# Minibinder variants against Bacillus acyl carrier protein

The starting design was a 94-residue helical minibinder that lay with its second helix against Bacillus acyl carrier protein. Nothing here was measured experimentally: structures and binding effects alike are computational predictions.

Target sequence: MEDTNKEKIIQIVWCCVEEVNESLENKIDLKKGLKAHLYDWEGYLDSLGLVSLLVSIEQGLEDELGLSVDLVNLDTMSQHNSPFKTIETLVAYIIECQETLKSLT

Starting design: SKLMEEALREAEAKVLLKEAAIKVFEEYKEMLKKVFSPDEKIQEKQLRILLELMIMDGNAAYERYKDELTVEEIVEGYAKGARDYFDKVEAALQ

Predicted starting complex, target first:
Amino acid sequence: MEDTNKEKIIQIVWCCVEEVNESLENKIDLKKGLKAHLYDWEGYLDSLGLVSLLVSIEQGLEDELGLSVDLVNLDTMSQHNSPFKTIETLVAYIIECQETLKSLT
Amino acid sequence: SKLMEEALREAEAKVLLKEAAIKVFEEYKEMLKKVFSPDEKIQEKQLRILLELMIMDGNAAYERYKDELTVEEIVEGYAKGARDYFDKVEAALQ
């Protein structure tokens, strides 16, 4: 279950990044896989681009997993170092959000 | 002690930076609605997420400059940078 759940989260995030990437002039380097930079000094997203990505991911998580999380939450973000830096850090952050939500229920 | 003084300074800075983020956000909110989705539910989510990211960026600015600048200088620089960014976004709409 955990492996399948993580794989679904990766697939959702990856598809959302591919969609945003289609509208970017300077493409995110998807050849780097999970190490691809999103939002940092090496990344290709500005603030509005990141908003678009996160909205799409939140919608995908709800539609495909029934998971209702707020990815931009100051309490949880303050506990993580640069959660939106790469696809890998973003996936790890989503999994922790999911685990936190489970422990509250 | 230095730990208590640093914690109080950080708390003050976070309040002021959040206030600056909200002020700048409200100044550009009508322009941002033109950039964001025409669907009201999606637009409301986009606006909320943007404001929260702006607050995150403000906190990051404090961490970056806390050893070099006063709280006032950090807050003023943050607000100027945010306005400069949104001015460029607005110009690009034309």
């Amino acid at each position: 279950m955990e492996d399948t759940n993580k794989e679904k989260i990766i697939q959702i995030v990856w598809c959302c990044v591919e969609e945003v990437n289609e509208s970017l002039e300077n493409k995110i380097d998807l050849k780097k896989g999970l190490k691809a930079h999103l939002y940092d000094w090496e990344g290709y997203l500005d603030s509005l681009g990141l908003v678009s990505l996160l909205v799409s991911i939140e919608q995908g998580l709800e539609d495909e997993l029934g998971l209702s999380v707020d990815l931009v939450n100051l309490d949880t973000m303050s506990q993580h170092n640069s959660p939106f830096k790469t696809i890998e850090t973003l996936v790890a952050y989503i999994i922790e959000c999911q685990e936190t939500l489970k422990s509250l229920t | 002690s230095k730990l208590m003084e640093e914690a109080l300074r950080e708390a003050e800075a976070k309040v002021l930076l959040k206030e600056a983020a909200i002020k700048v956000f409200e100044e550009y909110k009508e322009m941002l609605k033109k950039v964001f989705s025409p669907d009201e539910k999606i637009q409301e989510k986009q606006l909320r997420i943007l404001l929260e990211l702006m607050i995150m960026d403000g906190n990051a600015a404090y961490e970056r400059y806390k050893d070099e600048l006063t709280v006032e200088e950090i807050v003023e620089g943050y607000a100027k940078g945010a306005r400069d960014y949104f001015d460029k976004v607005e110009a690009a709409l034309q």

Binder I49, L50, L53 and M56 covered a largely hydrophobic patch that included target L48, V51, V72, M77 and F84. Around it, binder K45 and R48 formed salt bridges with target E58 and D70, respectively, and binder D57 hydrogen-bonded to target Y39. Binder F36, in a loop, and Y85 and V89, in helix 3, closed around target L48.

Changes always refer to the binder. Each variant was made from and compared with the baseline, the best design up to that point.

## 1. K45→F/L53→A

With K45→F/L53→A, predicted affinity decreased sharply. On helix 2, K45 had paired with target E58, and L53 had rested against target L50, L54, V72 and F84. The variant could not be placed reliably on the target. Losing the charge pair, the hydrophobic bulk or both may have been responsible.

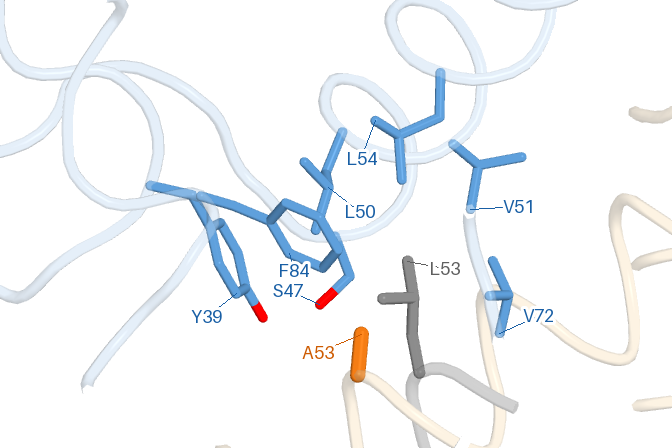
L53→A, with the old side chain in gray, the new one in orange, and target residues including L50, L54, V72 and F84 in blue. In every panel, a dashed line is a polar contact in that particular model; the discussion ignores those that don't recur across predictions.

## 2. Y85→K

The single change Y85→K was predicted to be very harmful. From helix 3, the tyrosine had lain against target D46, S47 and L48, hydrogen-bonding to D46 and the L48 backbone. Lysine kept no steady contact despite the nearby aspartate, suggesting that a flexible positive side chain was a poor substitute for a ring.

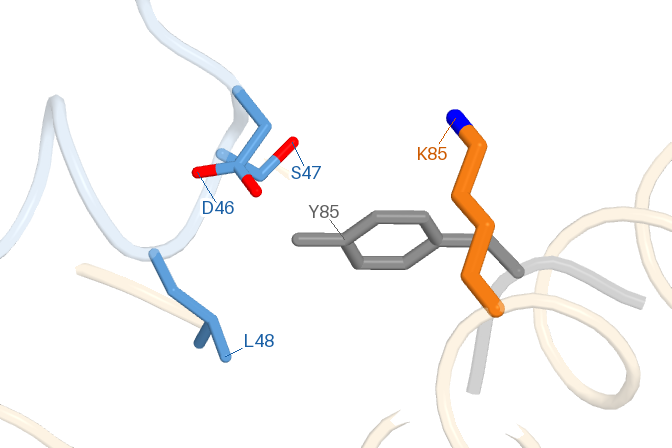
Y85→K beside target D46, S47 and L48.

## 3. L53→I

Predicted affinity increased with L53→I. Where leucine had touched target L50, L54, V72 and F84, isoleucine met target Y39, L50 and V51. The two are equal in size and similarly hydrophobic, so branching closer to the backbone probably fitted this patch better. This variant became the baseline.

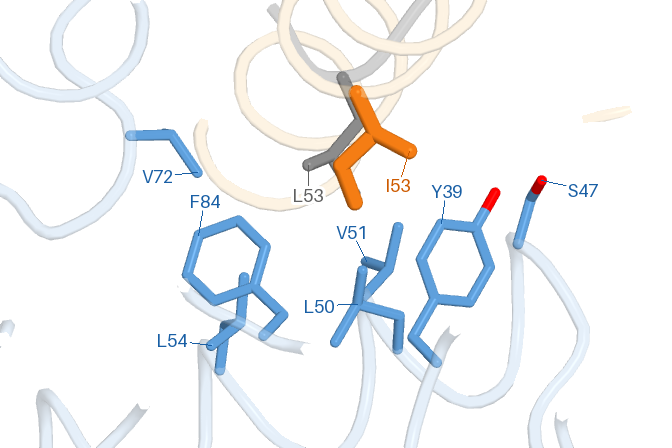
L53→I among target Y39, L50, V51, L54, V72 and F84.

## 4. R48→K/I49→L/D57→M

The modelled interface deteriorated severely with R48→K/I49→L/D57→M. In the baseline, R48 had paired with target D70, I49 had covered target V51 and V72, and D57 had hydrogen-bonded to target Y39. No dependable bound arrangement emerged, so the loss could not be traced to any one of these helix 2 changes.

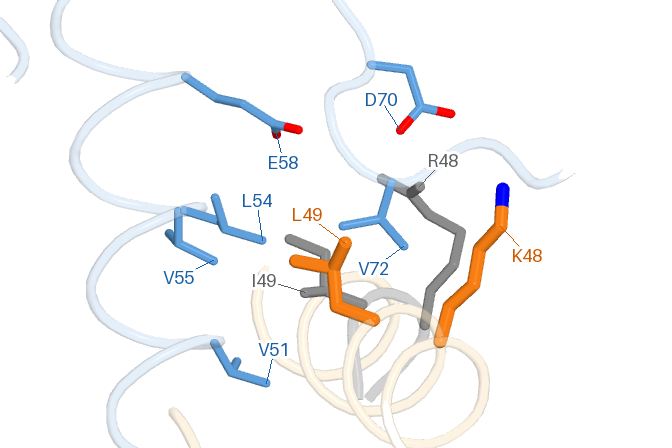
I49→L and R48→K near target V51, D70 and V72.

## 5. K18→M/D57→F/Y85→Q

The K18→M/D57→F/Y85→Q variant was predicted to bind much more weakly. F57 leaned on target Y39 and S47 but lacked the aspartate's hydrogen bond, while Q85 only grazed the target residues that tyrosine had held. Either loss could have mattered. Position 18, in helix 1, made no steady contact before or after.

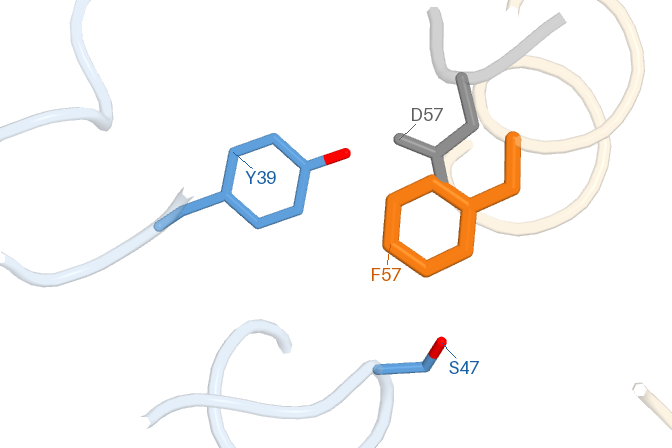
D57→F next to target Y39 and S47.

## 6. R48→Y/I53→Y

Predicted affinity was far lower for R48→Y/I53→Y. The changes removed the charge that had paired with target D70 and put a large ring where isoleucine had fitted against target Y39, L50 and V51. Crowding was plausible, but the variant's placement was too uncertain to show it.

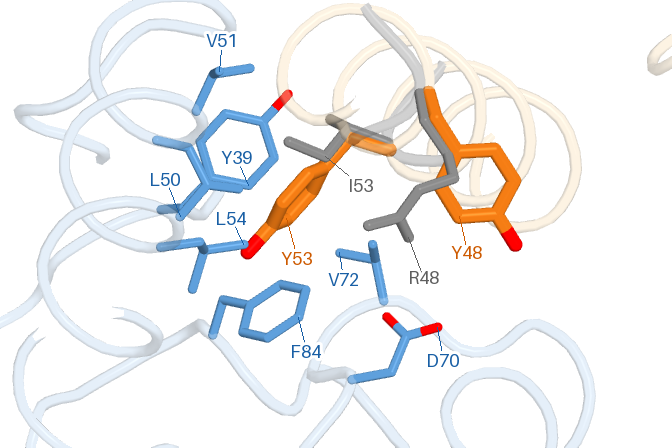
I53→Y and R48→Y, laid onto the earlier design's pose, with target Y39, L50, V51 and D70.

## 7. L50→K/M56→F

L50→K/M56→F caused a large decrease in predicted affinity. K50 still touched target L48 and V51 and added a hydrogen bond to target S47, but it brought a charge onto a hydrophobic surface. F56 reached only target M77, whereas methionine had also reached Y39 and F84, perhaps because a flexible chain followed the surface better. Binder I53 also lost contact with target Y39 and V51.

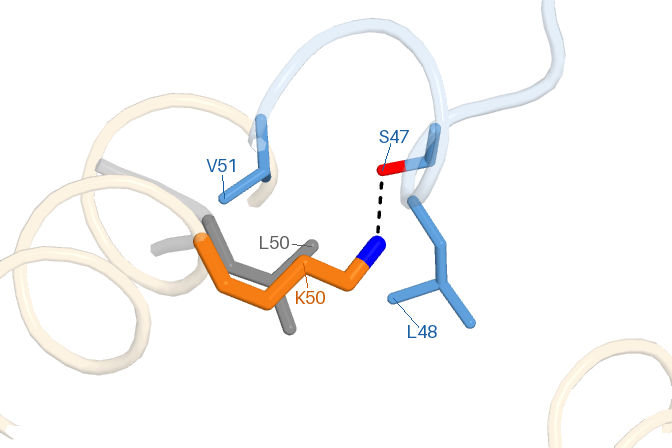
L50→K against target S47, L48 and V51.

## 8. K45→Y/D57→N

Together, K45→Y/D57→N were predicted to be strongly harmful. Y45 traded the salt bridge with target E58 for a hydrogen bond and packing, and N57 kept the hydrogen bond to target Y39. Losing the charges may have mattered, but the contacts changed too little to explain so large a drop.

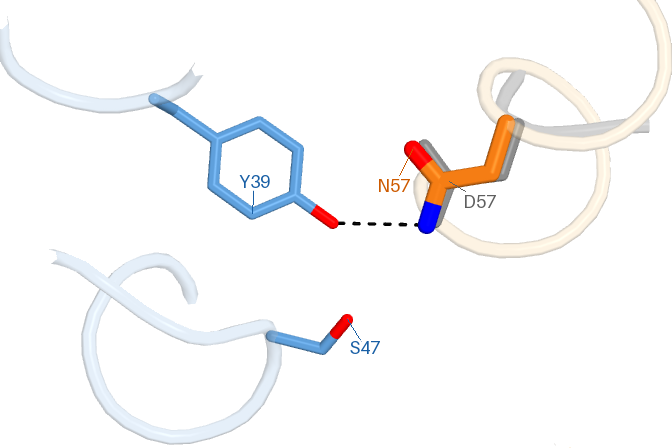
D57→N beside target Y39 and S47.

## 9. L8→A/E52→N/Y85→H

The modelled interface improved with L8→A/E52→N/Y85→H. On helix 2, N52 kept the glutamate's contacts with target V72 and L74 and added a hydrogen bond to the V72 backbone. A neutral amide may suit this spot on an acidic target. H85 retained only packing against target D46, position 8 in helix 1 stayed out of contact, and binder M56 newly reached target P83. No change was isolated, and all three entered the baseline.

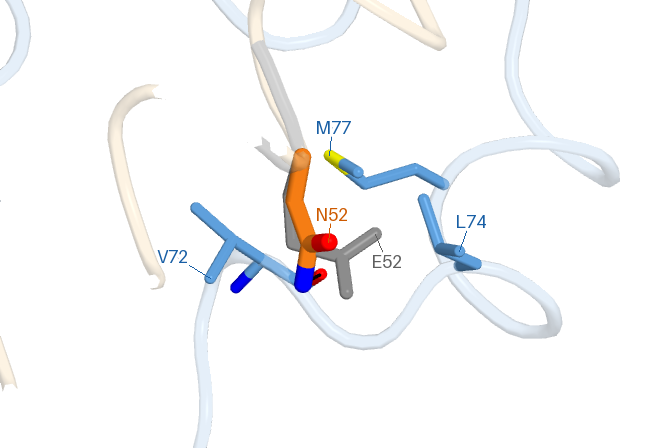
E52→N near target V72, L74 and M77.

## 10. N52→Y

On its own, N52→Y lowered predicted affinity. Tyrosine lay against target V72 and N73 without the asparagine's backbone hydrogen bond, and binder I55 and M56 lost contact with target L74 and P83, respectively. A new hydrogen bond from binder R48 to the target V72 backbone apparently did not compensate.

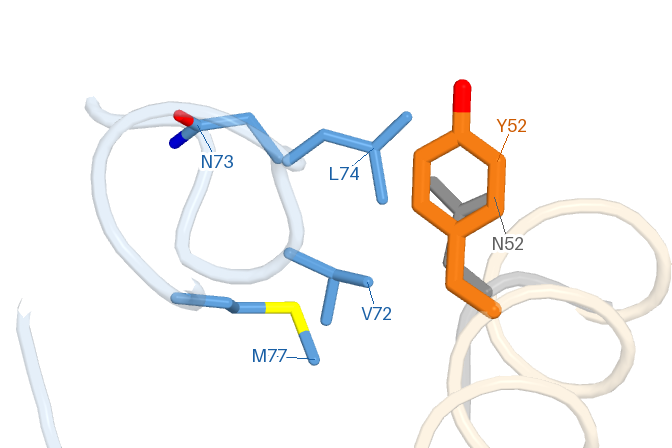
N52→Y with target V72, N73, L74 and M77.

## 11. I42→L/I49→M

With I42→L/I49→M, the binder was predicted to bind more tightly. I49 had touched target V51 and V72, and the longer methionine extended this to target L54, V55 and E58. L42, earlier in helix 2, only brushed target V55. The wider reach of M49 was the likelier cause, though it was not tested alone. Both changes were carried forward.

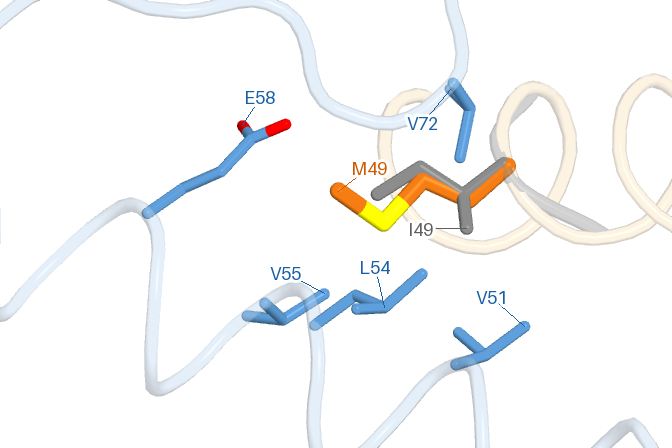
I49→M against target V51, L54, V55, E58 and V72.

## 12. K45→G/M56→T

Predicted affinity decreased steeply after K45→G/M56→T. Glycine gave up the salt bridge with target E58, and threonine touched only target M77 where methionine had also spanned Y39, P83 and F84. Both replacements are poorer helix formers, which may have added to the cost.

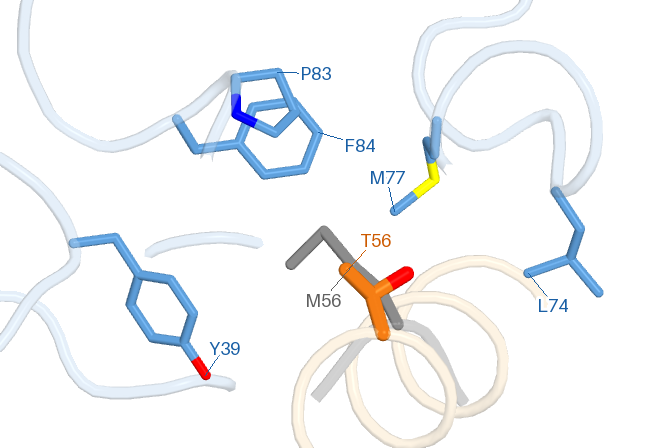
M56→T among target Y39, M77, P83 and F84.

## 13. K23→E/N52→A/H85→F

The K23→E/N52→A/H85→F variant was predicted to bind more weakly. A52 lost the hydrogen bond to the target V72 backbone and touched target M77 instead, and the salt bridge from binder R48 to target D70 disappeared. These losses may have outweighed the contact F85 added with target L48. Position 23, in helix 1, remained outside the interface.

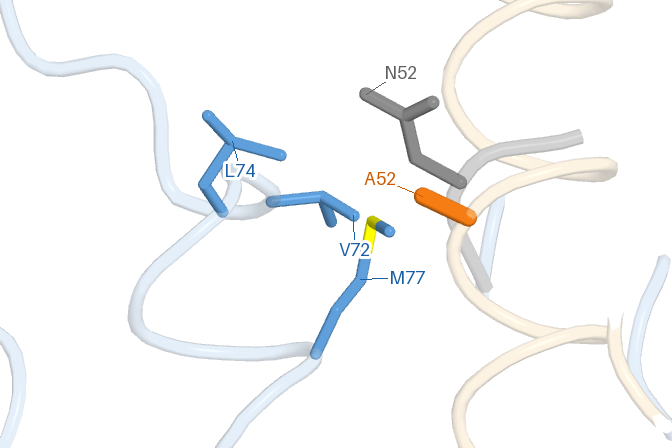
N52→A beside target V72, L74 and M77.

## 14. K18→F/R48→K/I53→S

K18→F/R48→K/I53→S left predicted affinity much lower. K18 had only skimmed target L74, whereas R48 had paired with target D70 and I53 had sat against target Y39 and L50. A small polar serine would be expected to fill that hydrophobic site poorly, but no reliable model of the complex supported a specific cause.

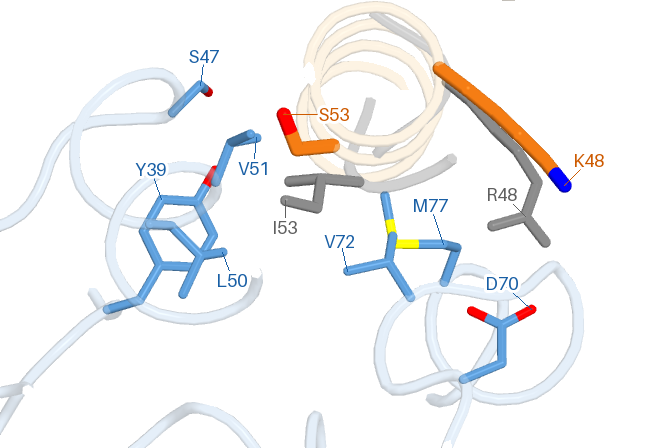
I53→S and R48→K near target Y39, L50, V51 and D70.

## 15. R48→A/L50→H/D57→N

The modelled interface deteriorated under R48→A/L50→H/D57→N. Alanine abandoned the salt bridge with target D70, and H50 gained a hydrogen bond to target S47 but left target L48. N57 still hydrogen-bonded to target Y39, with less packing. The new polar contact seemingly could not offset the combined losses.

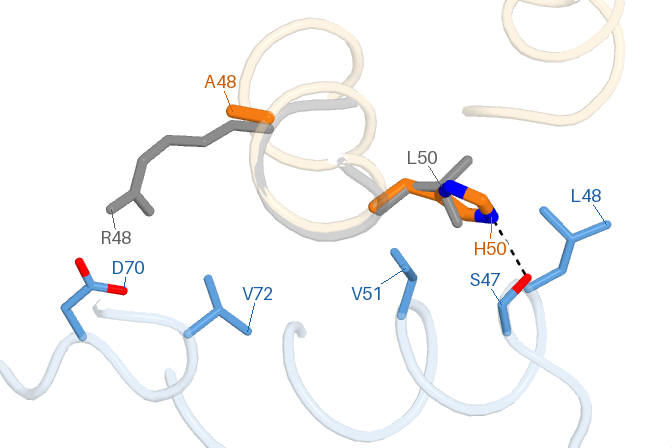
L50→H and R48→A with target S47, L48, V51 and D70.

## 16. L42→W/K45→H

Predicted affinity was lower with L42→W/K45→H. Tryptophan made fuller contact with target V55 than leucine had, while H45 replaced the salt bridge to target E58 with a hydrogen bond. Histidine is mostly uncharged, so it was probably a weaker partner for glutamate, although the bulky tryptophan could also have contributed.

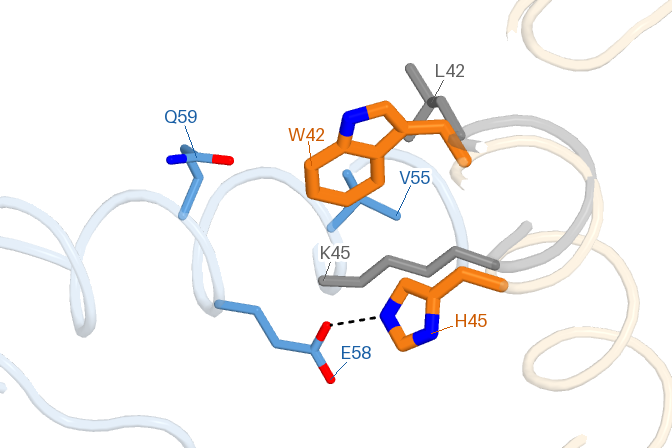
K45→H and L42→W near target V55, E58 and Q59.

## 17. P38→K/R64→H

P38→K/R64→H was predicted to be harmless, with no clear gain. Loop position 38 made no steady contact in either form, and H64 on helix 2 rested against target W41 as arginine had. The baseline was kept.

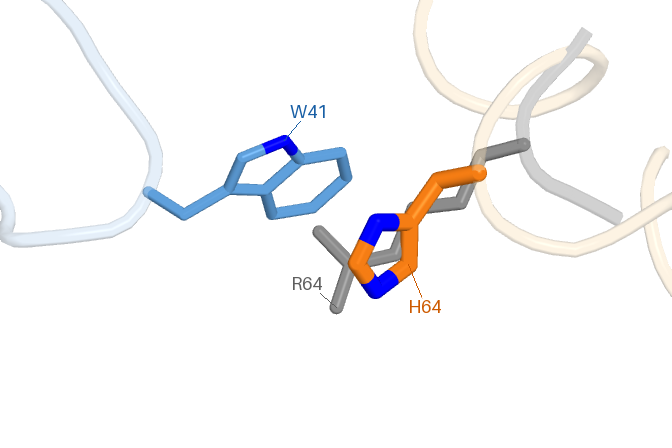
R64→H beside target W41.

## The final design

The best design was variant 11, which carried L8→A/I42→L/I49→M/E52→N/L53→I/Y85→H. Its predicted affinity was far higher than that of the start, and its interface was modelled with confidence.

Final sequence: SKLMEEAAREAEAKVLLKEAAIKVFEEYKEMLKKVFSPDEKLQEKQLRMLLNIMIMDGNAAYERYKDELTVEEIVEGYAKGARDHFDKVEAALQ

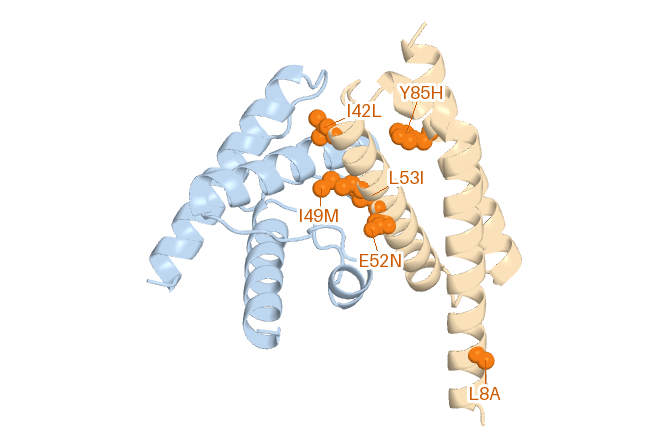
The final complex, with the target in pale blue, the binder in pale orange and the side chains that differ from the start as orange spheres.

## What this target wants from a binder

The predictions favor a helix with well-fitted aliphatic side chains along its center: methionine at 49 across target V51, L54, V55 and V72, leucine at 50 on target L48 and V51, isoleucine at 53 against target Y39 and L50, and methionine at 56 reaching target M77, P83 and F84.

Around that core, they favor lysine at 45 and arginine at 48 opposite target E58 and D70, asparagine at 52 for the target V72 backbone, and aspartate at 57 for target Y39. A polar ring, histidine or tyrosine, suits position 85 beside target D46.

Single changes argue against lysine at 85 and tyrosine at 52. Combined changes, which are less conclusive, argue against very small or aromatic residues at 53, polar residues at 50, replacing M56, and removing the charges at 45, 48 or 57, even when a new hydrogen bond appears in exchange.